The target was a YCII-related domain-containing protein from Lactococcus allomyrinae, and the sequence used may represent one domain of it. Its binding site was a largely nonpolar helical surface with charged residues at the edges, adjoined by strand and loop residues. The binder was a 68-residue minibinder. All structures and outcomes here were computed, and none has been tested experimentally.

Target sequence: MLRFCFEQDWSGLSAPDSIFERKTMITILLYTIGENVTREQIMSVFPRHKAWVDQFVDEQKIMGIGTFADPLKDGAMGLFPNMELAEEFVARDPFVKEGIVTKVKLKEWAGQFFTSIVR

Starting binder sequence: MKEKAIKVLEEVFEKYGEPTTFLNYLKEFILKNEGITPEKVLAEFLQLANFYSKEMVREIERKLRELD

This is the structural model for those sequences.
């Protein structure tokens, strides 16, 4: 398989739904809030974090963002088109720079979004 | 509509005894947004809603939607 799959042949295959054509890979960002961080500290930094998020939204660099149901325990998640954009976001995020977030995980996810919603 | 939304937020934050740091952010957000609607105010609050009790969140949601 590998050597029959010239780069040209792979890019020229007309059956793109084969196992070689992947859906767009996205990068999932997982934040953990520091154990000693208070809600008021989070709220005081939030305006600067929001401004950074808004810049990413305006530049179409972020697909989604939110907290888990118990953020002090489970943290927050972001969705990015690729690893490079997720890394850029983390590098200058006020929540990271000012010590609100103390652990960061980045995971690539080959996901599928559906348009049909029950309920 | 801005005054009504701010009053809802102020009354509910006070009722639940919550500190005002996020409330003040929300008030500034409302005041600087010319096209603000109760739905946009709610969407902004929901970004950090998981830091507040479910009761408080439901009350804010209900009262903001009543402004429509």
């Amino acid at each position: 398989m590998l050597r029959f799959c010239f780069e040209q042949d792979w890019s020229g295959l007309s059956a793109p739904d084969s196992i070689f054509e992947r859906k767009t890979m996205i990068t999932i960002l997982l934040y953990t809030i520091g154990e000693n961080v208070t809600r008021e500290q989070i709220m005081s930094v939030f305006p600067r974090h929001k401004a950074w998020v808004d810049q990413f939204v305006d530049e179409q660099k972020i697909m989604g963002i939110g907290t888990f149901a118990d953020p002090l325990k489970d943290g927050a998640m972001g969705l990015f088109p690729n690893m490079e954009l997720a890394e850029e976001f983390v590098a200058r995020d006020p929540f990271v720079k000012e010590g609100i977030v103390t652990k960061v995980k980045l995971k690539e996810w080959a996901g599928q979004f559906f348009t049909s919603i029950v309920r | 509509m801005k005054e009504k939304a701010i009053k809802v937020l102020e009354e509910v934050f006070e009722k639940y005894g919550e500190p005002t740091t996020f409330l003040n952010y929300l008030k500034e957000f409302i005041l600087k947004n010319e096209g603000i609607t109760p739905e946009k105010v709610l969407a902004e609050f929901l970004q950090l809603a998981n830091f507040y009790s479910k009761e408080m969140v439901r009350e804010i949601e209900r009262k903001l939607r009543e402004l429509d």

At the start, binder helix 2 and the loop before it lay along target R39, E40, M43, S44, F46 and P47. Helix 3 met the same target helix, from R39 to K50, and also reached I33, T67, F68, A69, P71 and L72. Every swap below was in the binder and was judged against the best design so far, initially the starting sequence.

## Design 1

If the binder took on E44D/N50Q, its engagement with the target was predicted to be impaired. Both swaps were in helix 3. Binder E44 had formed a salt bridge with target K50, which the shorter aspartate scarcely reached. Binder Q50 kept the hydrogen bond to target T67 and the contact with P71, but lost the bond to the F68 backbone and the contact with A69. Side-chain length may have mattered at either position.

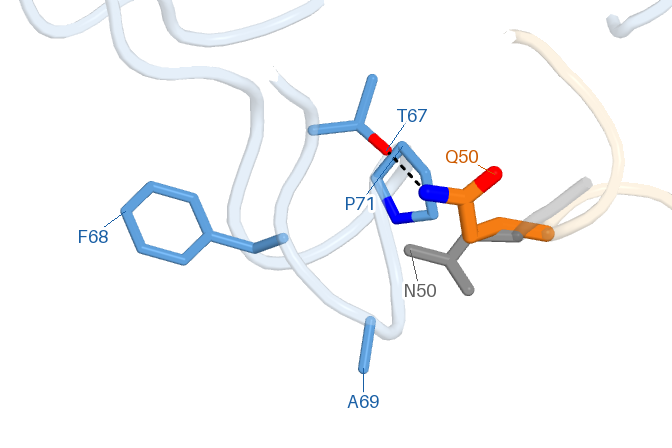
N50Q beside target T67, F68, A69 and P71, with the old side chain in gray, the new one in orange and target residues in blue. Here and below, any dashes link polar atoms that lie close in one sampled model; the discussion ignores those that don't recur across predictions.

## Design 2

With F22L/L48M/F51L, predicted binding weakened sharply. In helix 2, binder L22 still met target M43 and F46 and added P47. In helix 3, M48 touched F46 but not M43, while L51 lost the side-chain contacts that phenylalanine had made with target I33, R39, P71 and L72. Binder P19 and T21 also let go of target E40. Removing aromatic rings may have loosened the fit, but the three swaps could not be separated here.

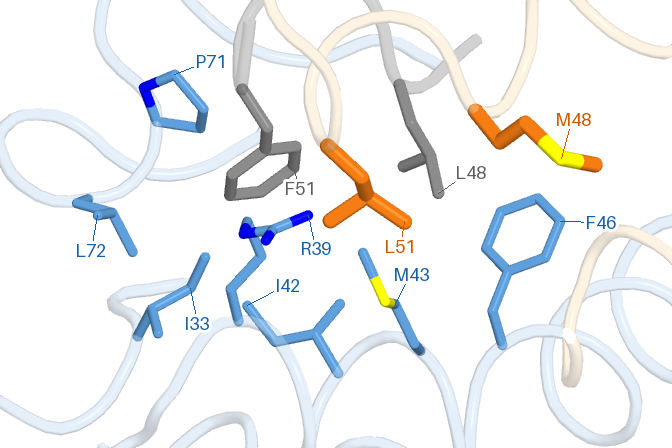
F51L and L48M among target I33, R39, I42, M43, F46, P71 and L72.

## Design 3

Following E18V/L48F/N50Y, the complex showed greatly impaired binding in the prediction. No reliable pose emerged, so the new contacts were unknown. Valine could not reproduce the salt bridge from binder loop residue E18 to target R39. The other swaps put large rings where L48 had met target M43 and F46 and where N50 had bonded to T67 and F68, possibly crowding helix 3.

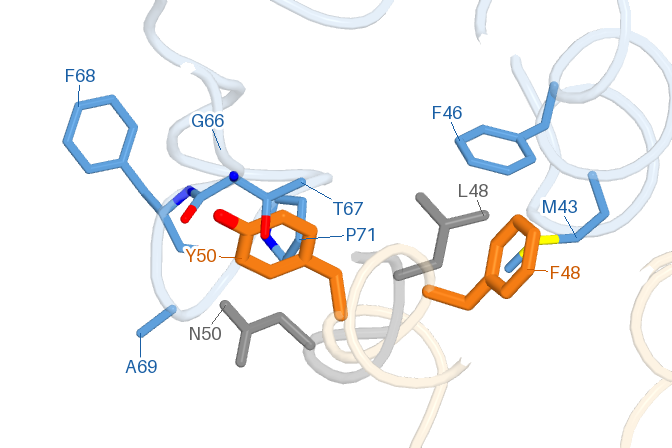
N50Y and L48F overlaid on the earlier design's pose, near target M43, F46, T67, F68 and P71.

## Design 4

F51L alone: a much worse binder, by prediction. Leucine kept the backbone hydrogen bond to target R39 and rested against R39, I42, M43 and P71, but no longer reached I33 or L72. The larger, flat phenylalanine ring probably filled this nonpolar pocket more completely. This swap by itself could have accounted for the drop in design 2.

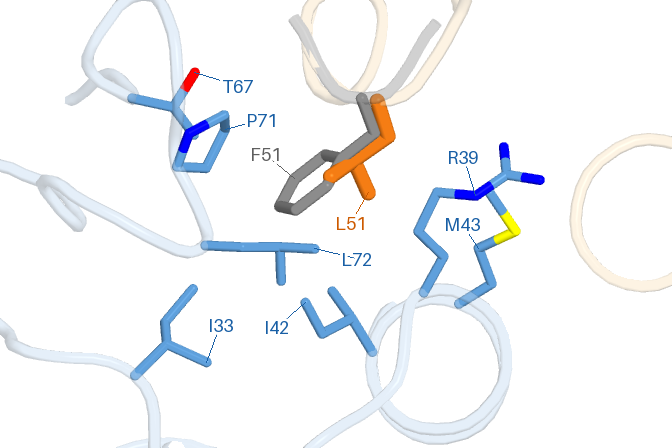
F51L surrounded by target I33, R39, I42, M43, T67, P71 and L72.

## Design 5

Predicted binding after L48M was stronger. Methionine in helix 3 touched target M43 and F46, just as leucine had, so the contacts did not explain the gain. Its flexible, unbranched chain may have settled more closely against them. L48M was carried forward, and this became the best design so far.

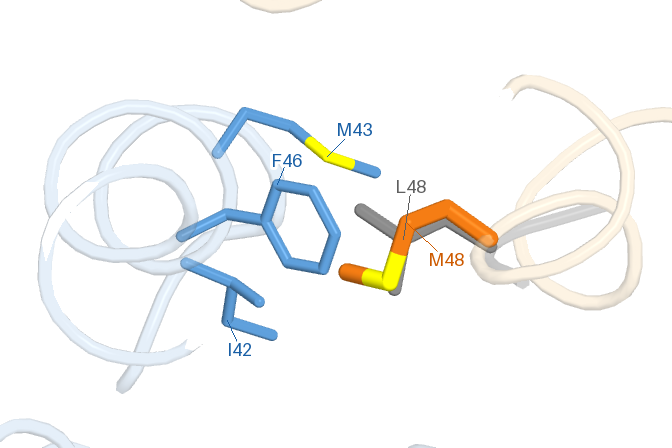
L48M next to target I42, M43 and F46.

## Design 6

If the binder took on Y25I/E44K/N50D, its engagement was expected to be severely impaired. The complex could not be placed with confidence. Binder Y25 in helix 2 had lain against target F46 and P47, and isoleucine offered less surface. E44K put a positive charge opposite target K50, while N50D removed the amide that could donate a hydrogen bond to the target F68 backbone. Any of these might have contributed.

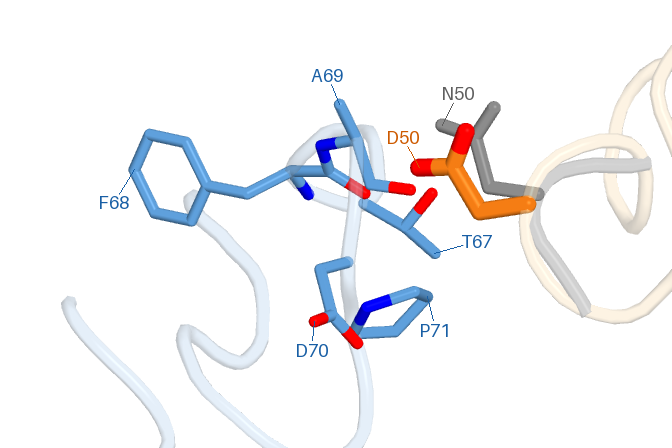
N50D superimposed on the earlier design's pose, beside target T67, F68, A69, D70 and P71.

## Design 7

With F22M/Y25M, modelled binding weakened greatly. Both helix 2 methionines kept the partners of the rings they replaced: target M43 and F46 for position 22, and F46 and P47 for position 25, which also gained K50. Nearby, binder P19 and T21 lost target E40, and T21 traded M43 for P47. The rigid rings may have helped hold this helix in position.

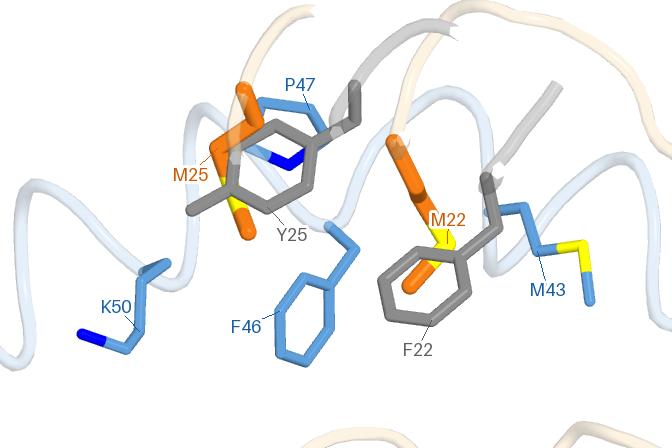
Y25M and F22M facing target M43, F46, P47 and K50.

## Design 8

Following P19G/Y25L/E44L, the complex showed far poorer predicted binding. Its geometry was too uncertain to assign contacts. The swaps removed the loop proline that had touched target E40, the ring against target F46 and P47, and the charge paired with target K50. Their separate effects were unresolved.

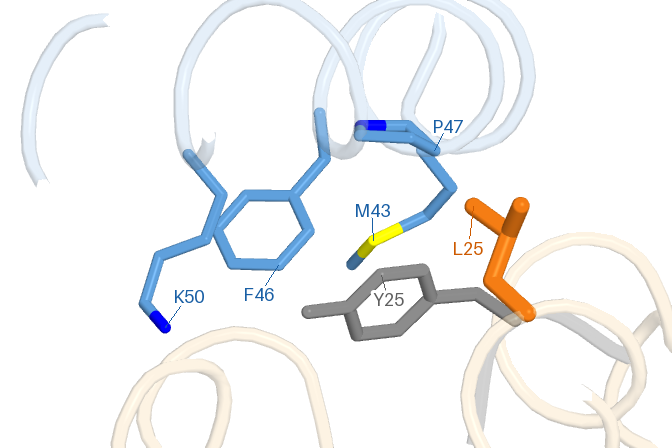
Y25L laid onto the earlier design's pose, near target M43, F46, P47 and K50.

## Design 9

P19K/T21S: a better binder, as computed. Binder K19 touched target E40, as proline had. At the start of helix 2, S21 preserved threonine's hydrogen bond to E40 and its contacts with target M43 and S44, while binder Q47 drew away from target F46. No new contact explained the gain, although a positive charge near E40 or a smaller hydroxyl-bearing residue might have helped. Both swaps joined L48M in the best design so far.

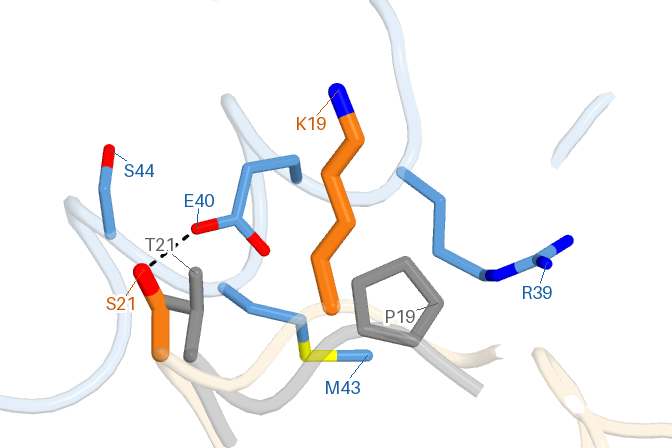
T21S and P19K alongside target R39, E40, M43 and S44.

## Design 10

Binding after S21K was predicted to be much weaker. Binder K21 still lay against target M43 and S44, but the hydrogen bond to E40 disappeared. Opposite charge was evidently not enough. A short side chain with a hydroxyl, whether serine or threonine, seemed better placed to meet this carboxylate.

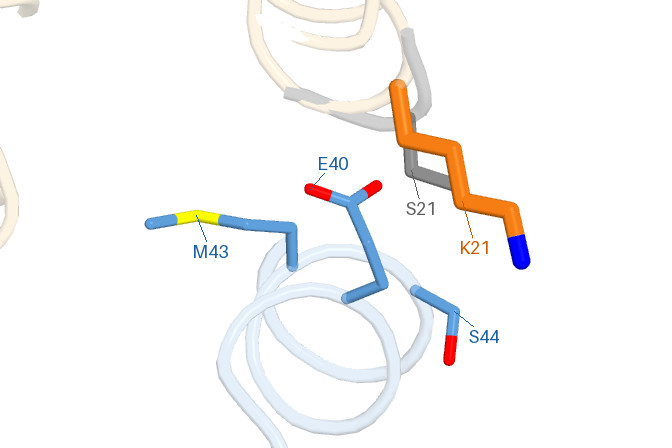
S21K opposite target E40, M43 and S44.

## Design 11

If the binder took on K19F/Y52F, its predicted engagement was heavily impaired. Binder F19 only grazed target E40, an acidic partner poorly suited to a nonpolar ring. In the loop after helix 3, F52 kept tyrosine's contact with target M43 but lacked its hydroxyl. These modest contact changes did not explain the size of the drop.

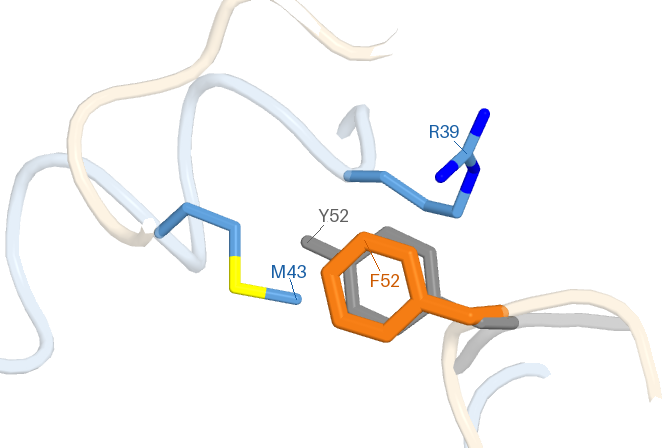
Y52F close to target R39 and M43.

## Design 12

With F22L/Y25F/M48I, computed binding fell steeply. Binder L22 and F25 kept the same partners among target M43, F46 and P47, whereas I48 retained F46 and lost M43. Branched isoleucine may have fitted less well than methionine, and the helix 2 swaps may have altered the fit without changing partners. All three residues stayed hydrophobic, which was apparently insufficient.

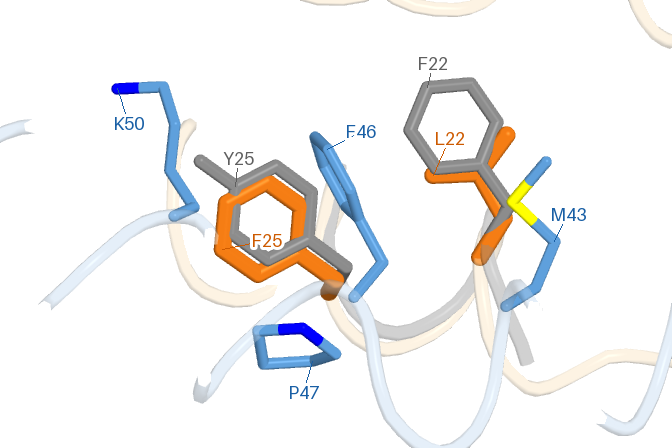
Y25F and F22L against target M43, F46, P47 and K50.

## Design 13

Following E18A/E44Q/Q47R, the complex showed severely impaired binding in the model. No dependable arrangement was found. The first two swaps removed the charges that had paired with target R39 and K50. Binder Q47 in helix 3 had only brushed target F46, K50 and T67, and arginine there may have been repelled by K50.

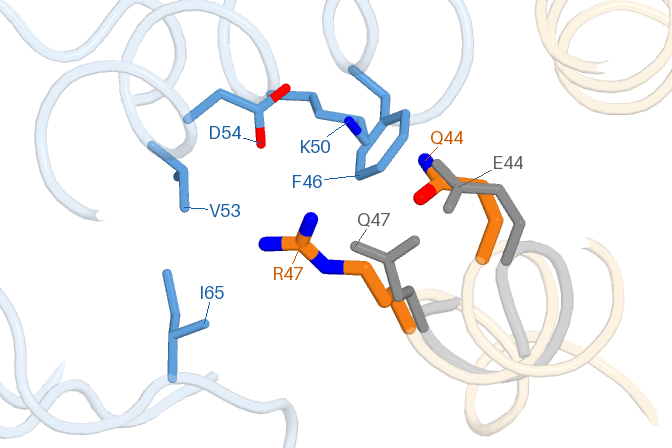
Q47R and E44Q near target F46, K50, V53, D54 and I65.

## Design 14

A43S: essentially no change in predicted binding. Neither alanine nor serine at this position in binder helix 3 made lasting contact with the target, which probably explained why the added hydroxyl mattered little. The swap was not carried forward.

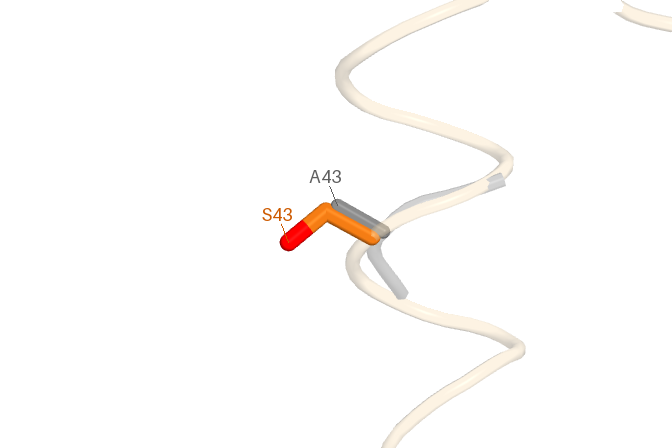
A43S, with no target residue near enough to be drawn.

## Design 15

Modelled binding after E18Q/E44W/F51M was far weaker. Binder Q18 made only glancing contact with target R39, and W44 leaned on target K50 without a salt bridge. Binder M51 kept the backbone bond to R39 but lost target I33, I42 and T67, while binder N50 lost target A69. Incomplete filling of the pocket echoed F51L, although the lost charge pairs may also have contributed.

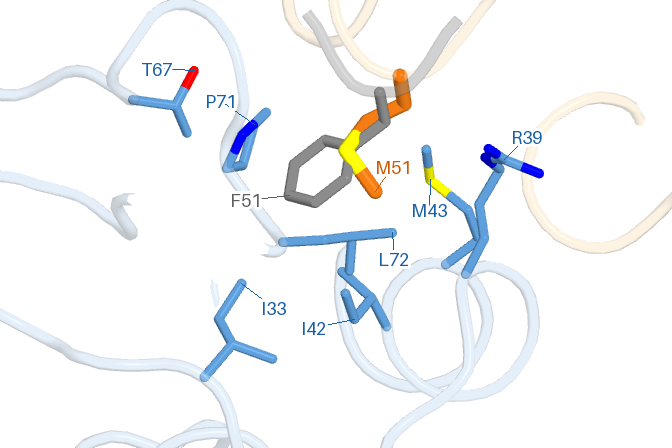
F51M amid target I33, R39, I42, M43, T67, P71 and L72.

## Design 16

If the binder took on F22L/Y52V, its engagement was expected to be greatly impaired. Binder L22 held target M43 but lost F46, and V52 hardly reached M43 or R39. Neighboring contacts shifted: binder T20 gained target M43 as S21 lost it, K19 left target E40, and F51 left target L72. Shrinking two residues that had bordered M43 may have changed how the binder sat.

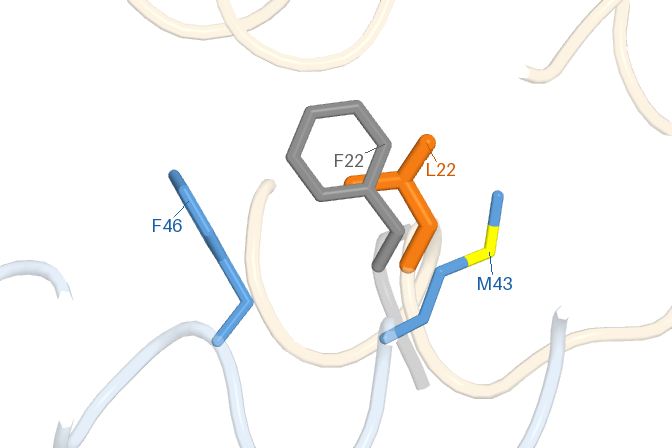
F22L beside target M43 and F46.

## Design 17

With Y25M/Y52F, predicted binding weakened drastically. The binder's position was uncertain, leaving no trustworthy contacts. The replaced tyrosines had covered target F46 and P47 from position 25, and M43 from position 52. Loss of the first ring or of either hydroxyl could have been responsible.

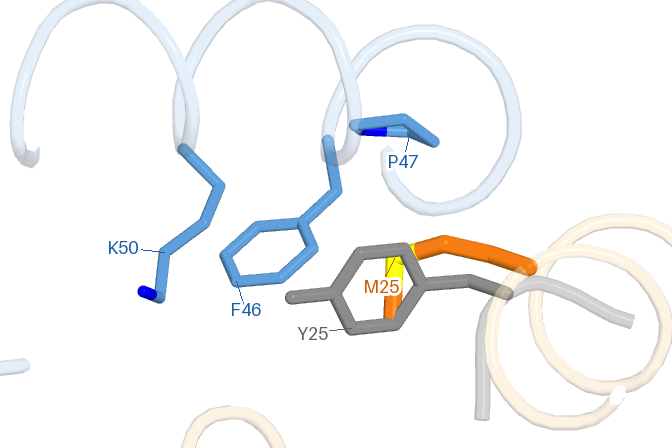
Y25M near target F46, P47 and K50.

## Design 18

Following Y25F, the complex showed impaired predicted binding. Binder F25 still covered target F46 and P47 and also touched K50, so no lost contact explained the decline. Because only the hydroxyl had been removed, it appeared to contribute, perhaps by suiting the polar edge of the site.

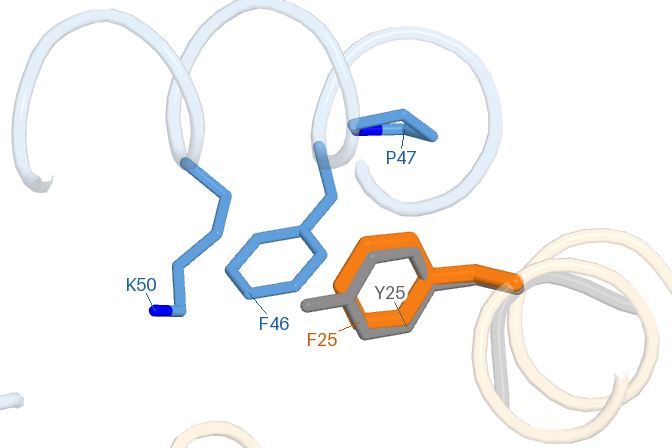
Y25F facing target F46, P47 and K50.

## Design 19

K19G/L46R/D68G: a better binder, according to the prediction. Binder G19 made little contact with target E40, but S21 gained a backbone hydrogen bond to it. Binder Q47 formed a hydrogen bond with target K50 as the E44 salt bridge disappeared. Binder positions 46, in helix 3, and 68, at the C terminus, had no persistent target contact before or after. Glycine may have let the loop adjust around E40, but no swap could be credited alone. All three were kept.

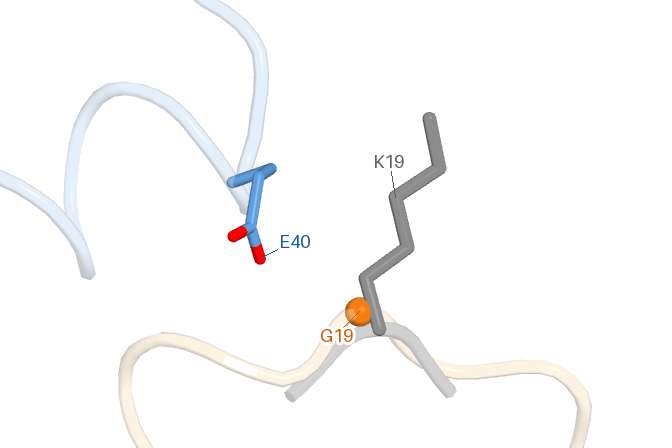
K19G next to target E40.

## What the target wants from a binder

Design 19 was the best overall, carrying P19G/T21S/L46R/L48M/D68G relative to the start. It was predicted to bind far better than the starting design, with a confidently modelled interface.

Final binder sequence: MKEKAIKVLEEVFEKYGEGTSFLNYLKEFILKNEGITPEKVLAEFRQMANFYSKEMVREIERKLRELG

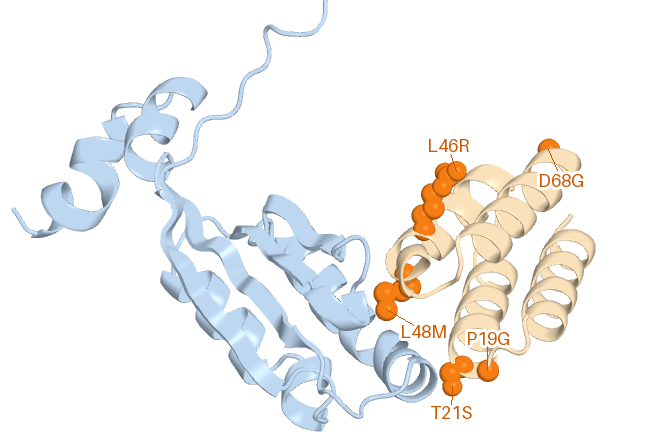
The whole final complex, with the target in pale blue, the binder in pale orange and side chains that differ from the start as orange spheres.

The predictions favored a closely fitted hydrophobic center. Single swaps supported phenylalanine at binder position 51, filling the pocket of target I33, R39, I42, M43, P71 and L72; methionine at 48, against M43 and F46; and tyrosine at 25, over F46 and P47. Binder F22 and Y52 also covered target M43, but were changed only in combination, so the case for their rings was less direct.

Around this center, the predictions favored a small hydroxyl-bearing residue at binder position 21 for target E40. With evidence only from combined swaps, they also favored binder E18 for target R39, and binder N50 for target T67 and the F68 backbone. Target K50 had a polar partner in each improved design, first binder E44 and finally Q47, so that salt bridge appeared replaceable. Binder position 19 accommodated proline, lysine or glycine, depending on the accompanying swaps.

The changes to avoid, by these predictions, were replacing the interface rings with aliphatic side chains, removing the hydroxyl of binder Y25 and putting lysine at position 21. Designs that placed a positive charge at binder position 44 or 47, facing target K50, also fared poorly, although always alongside other swaps.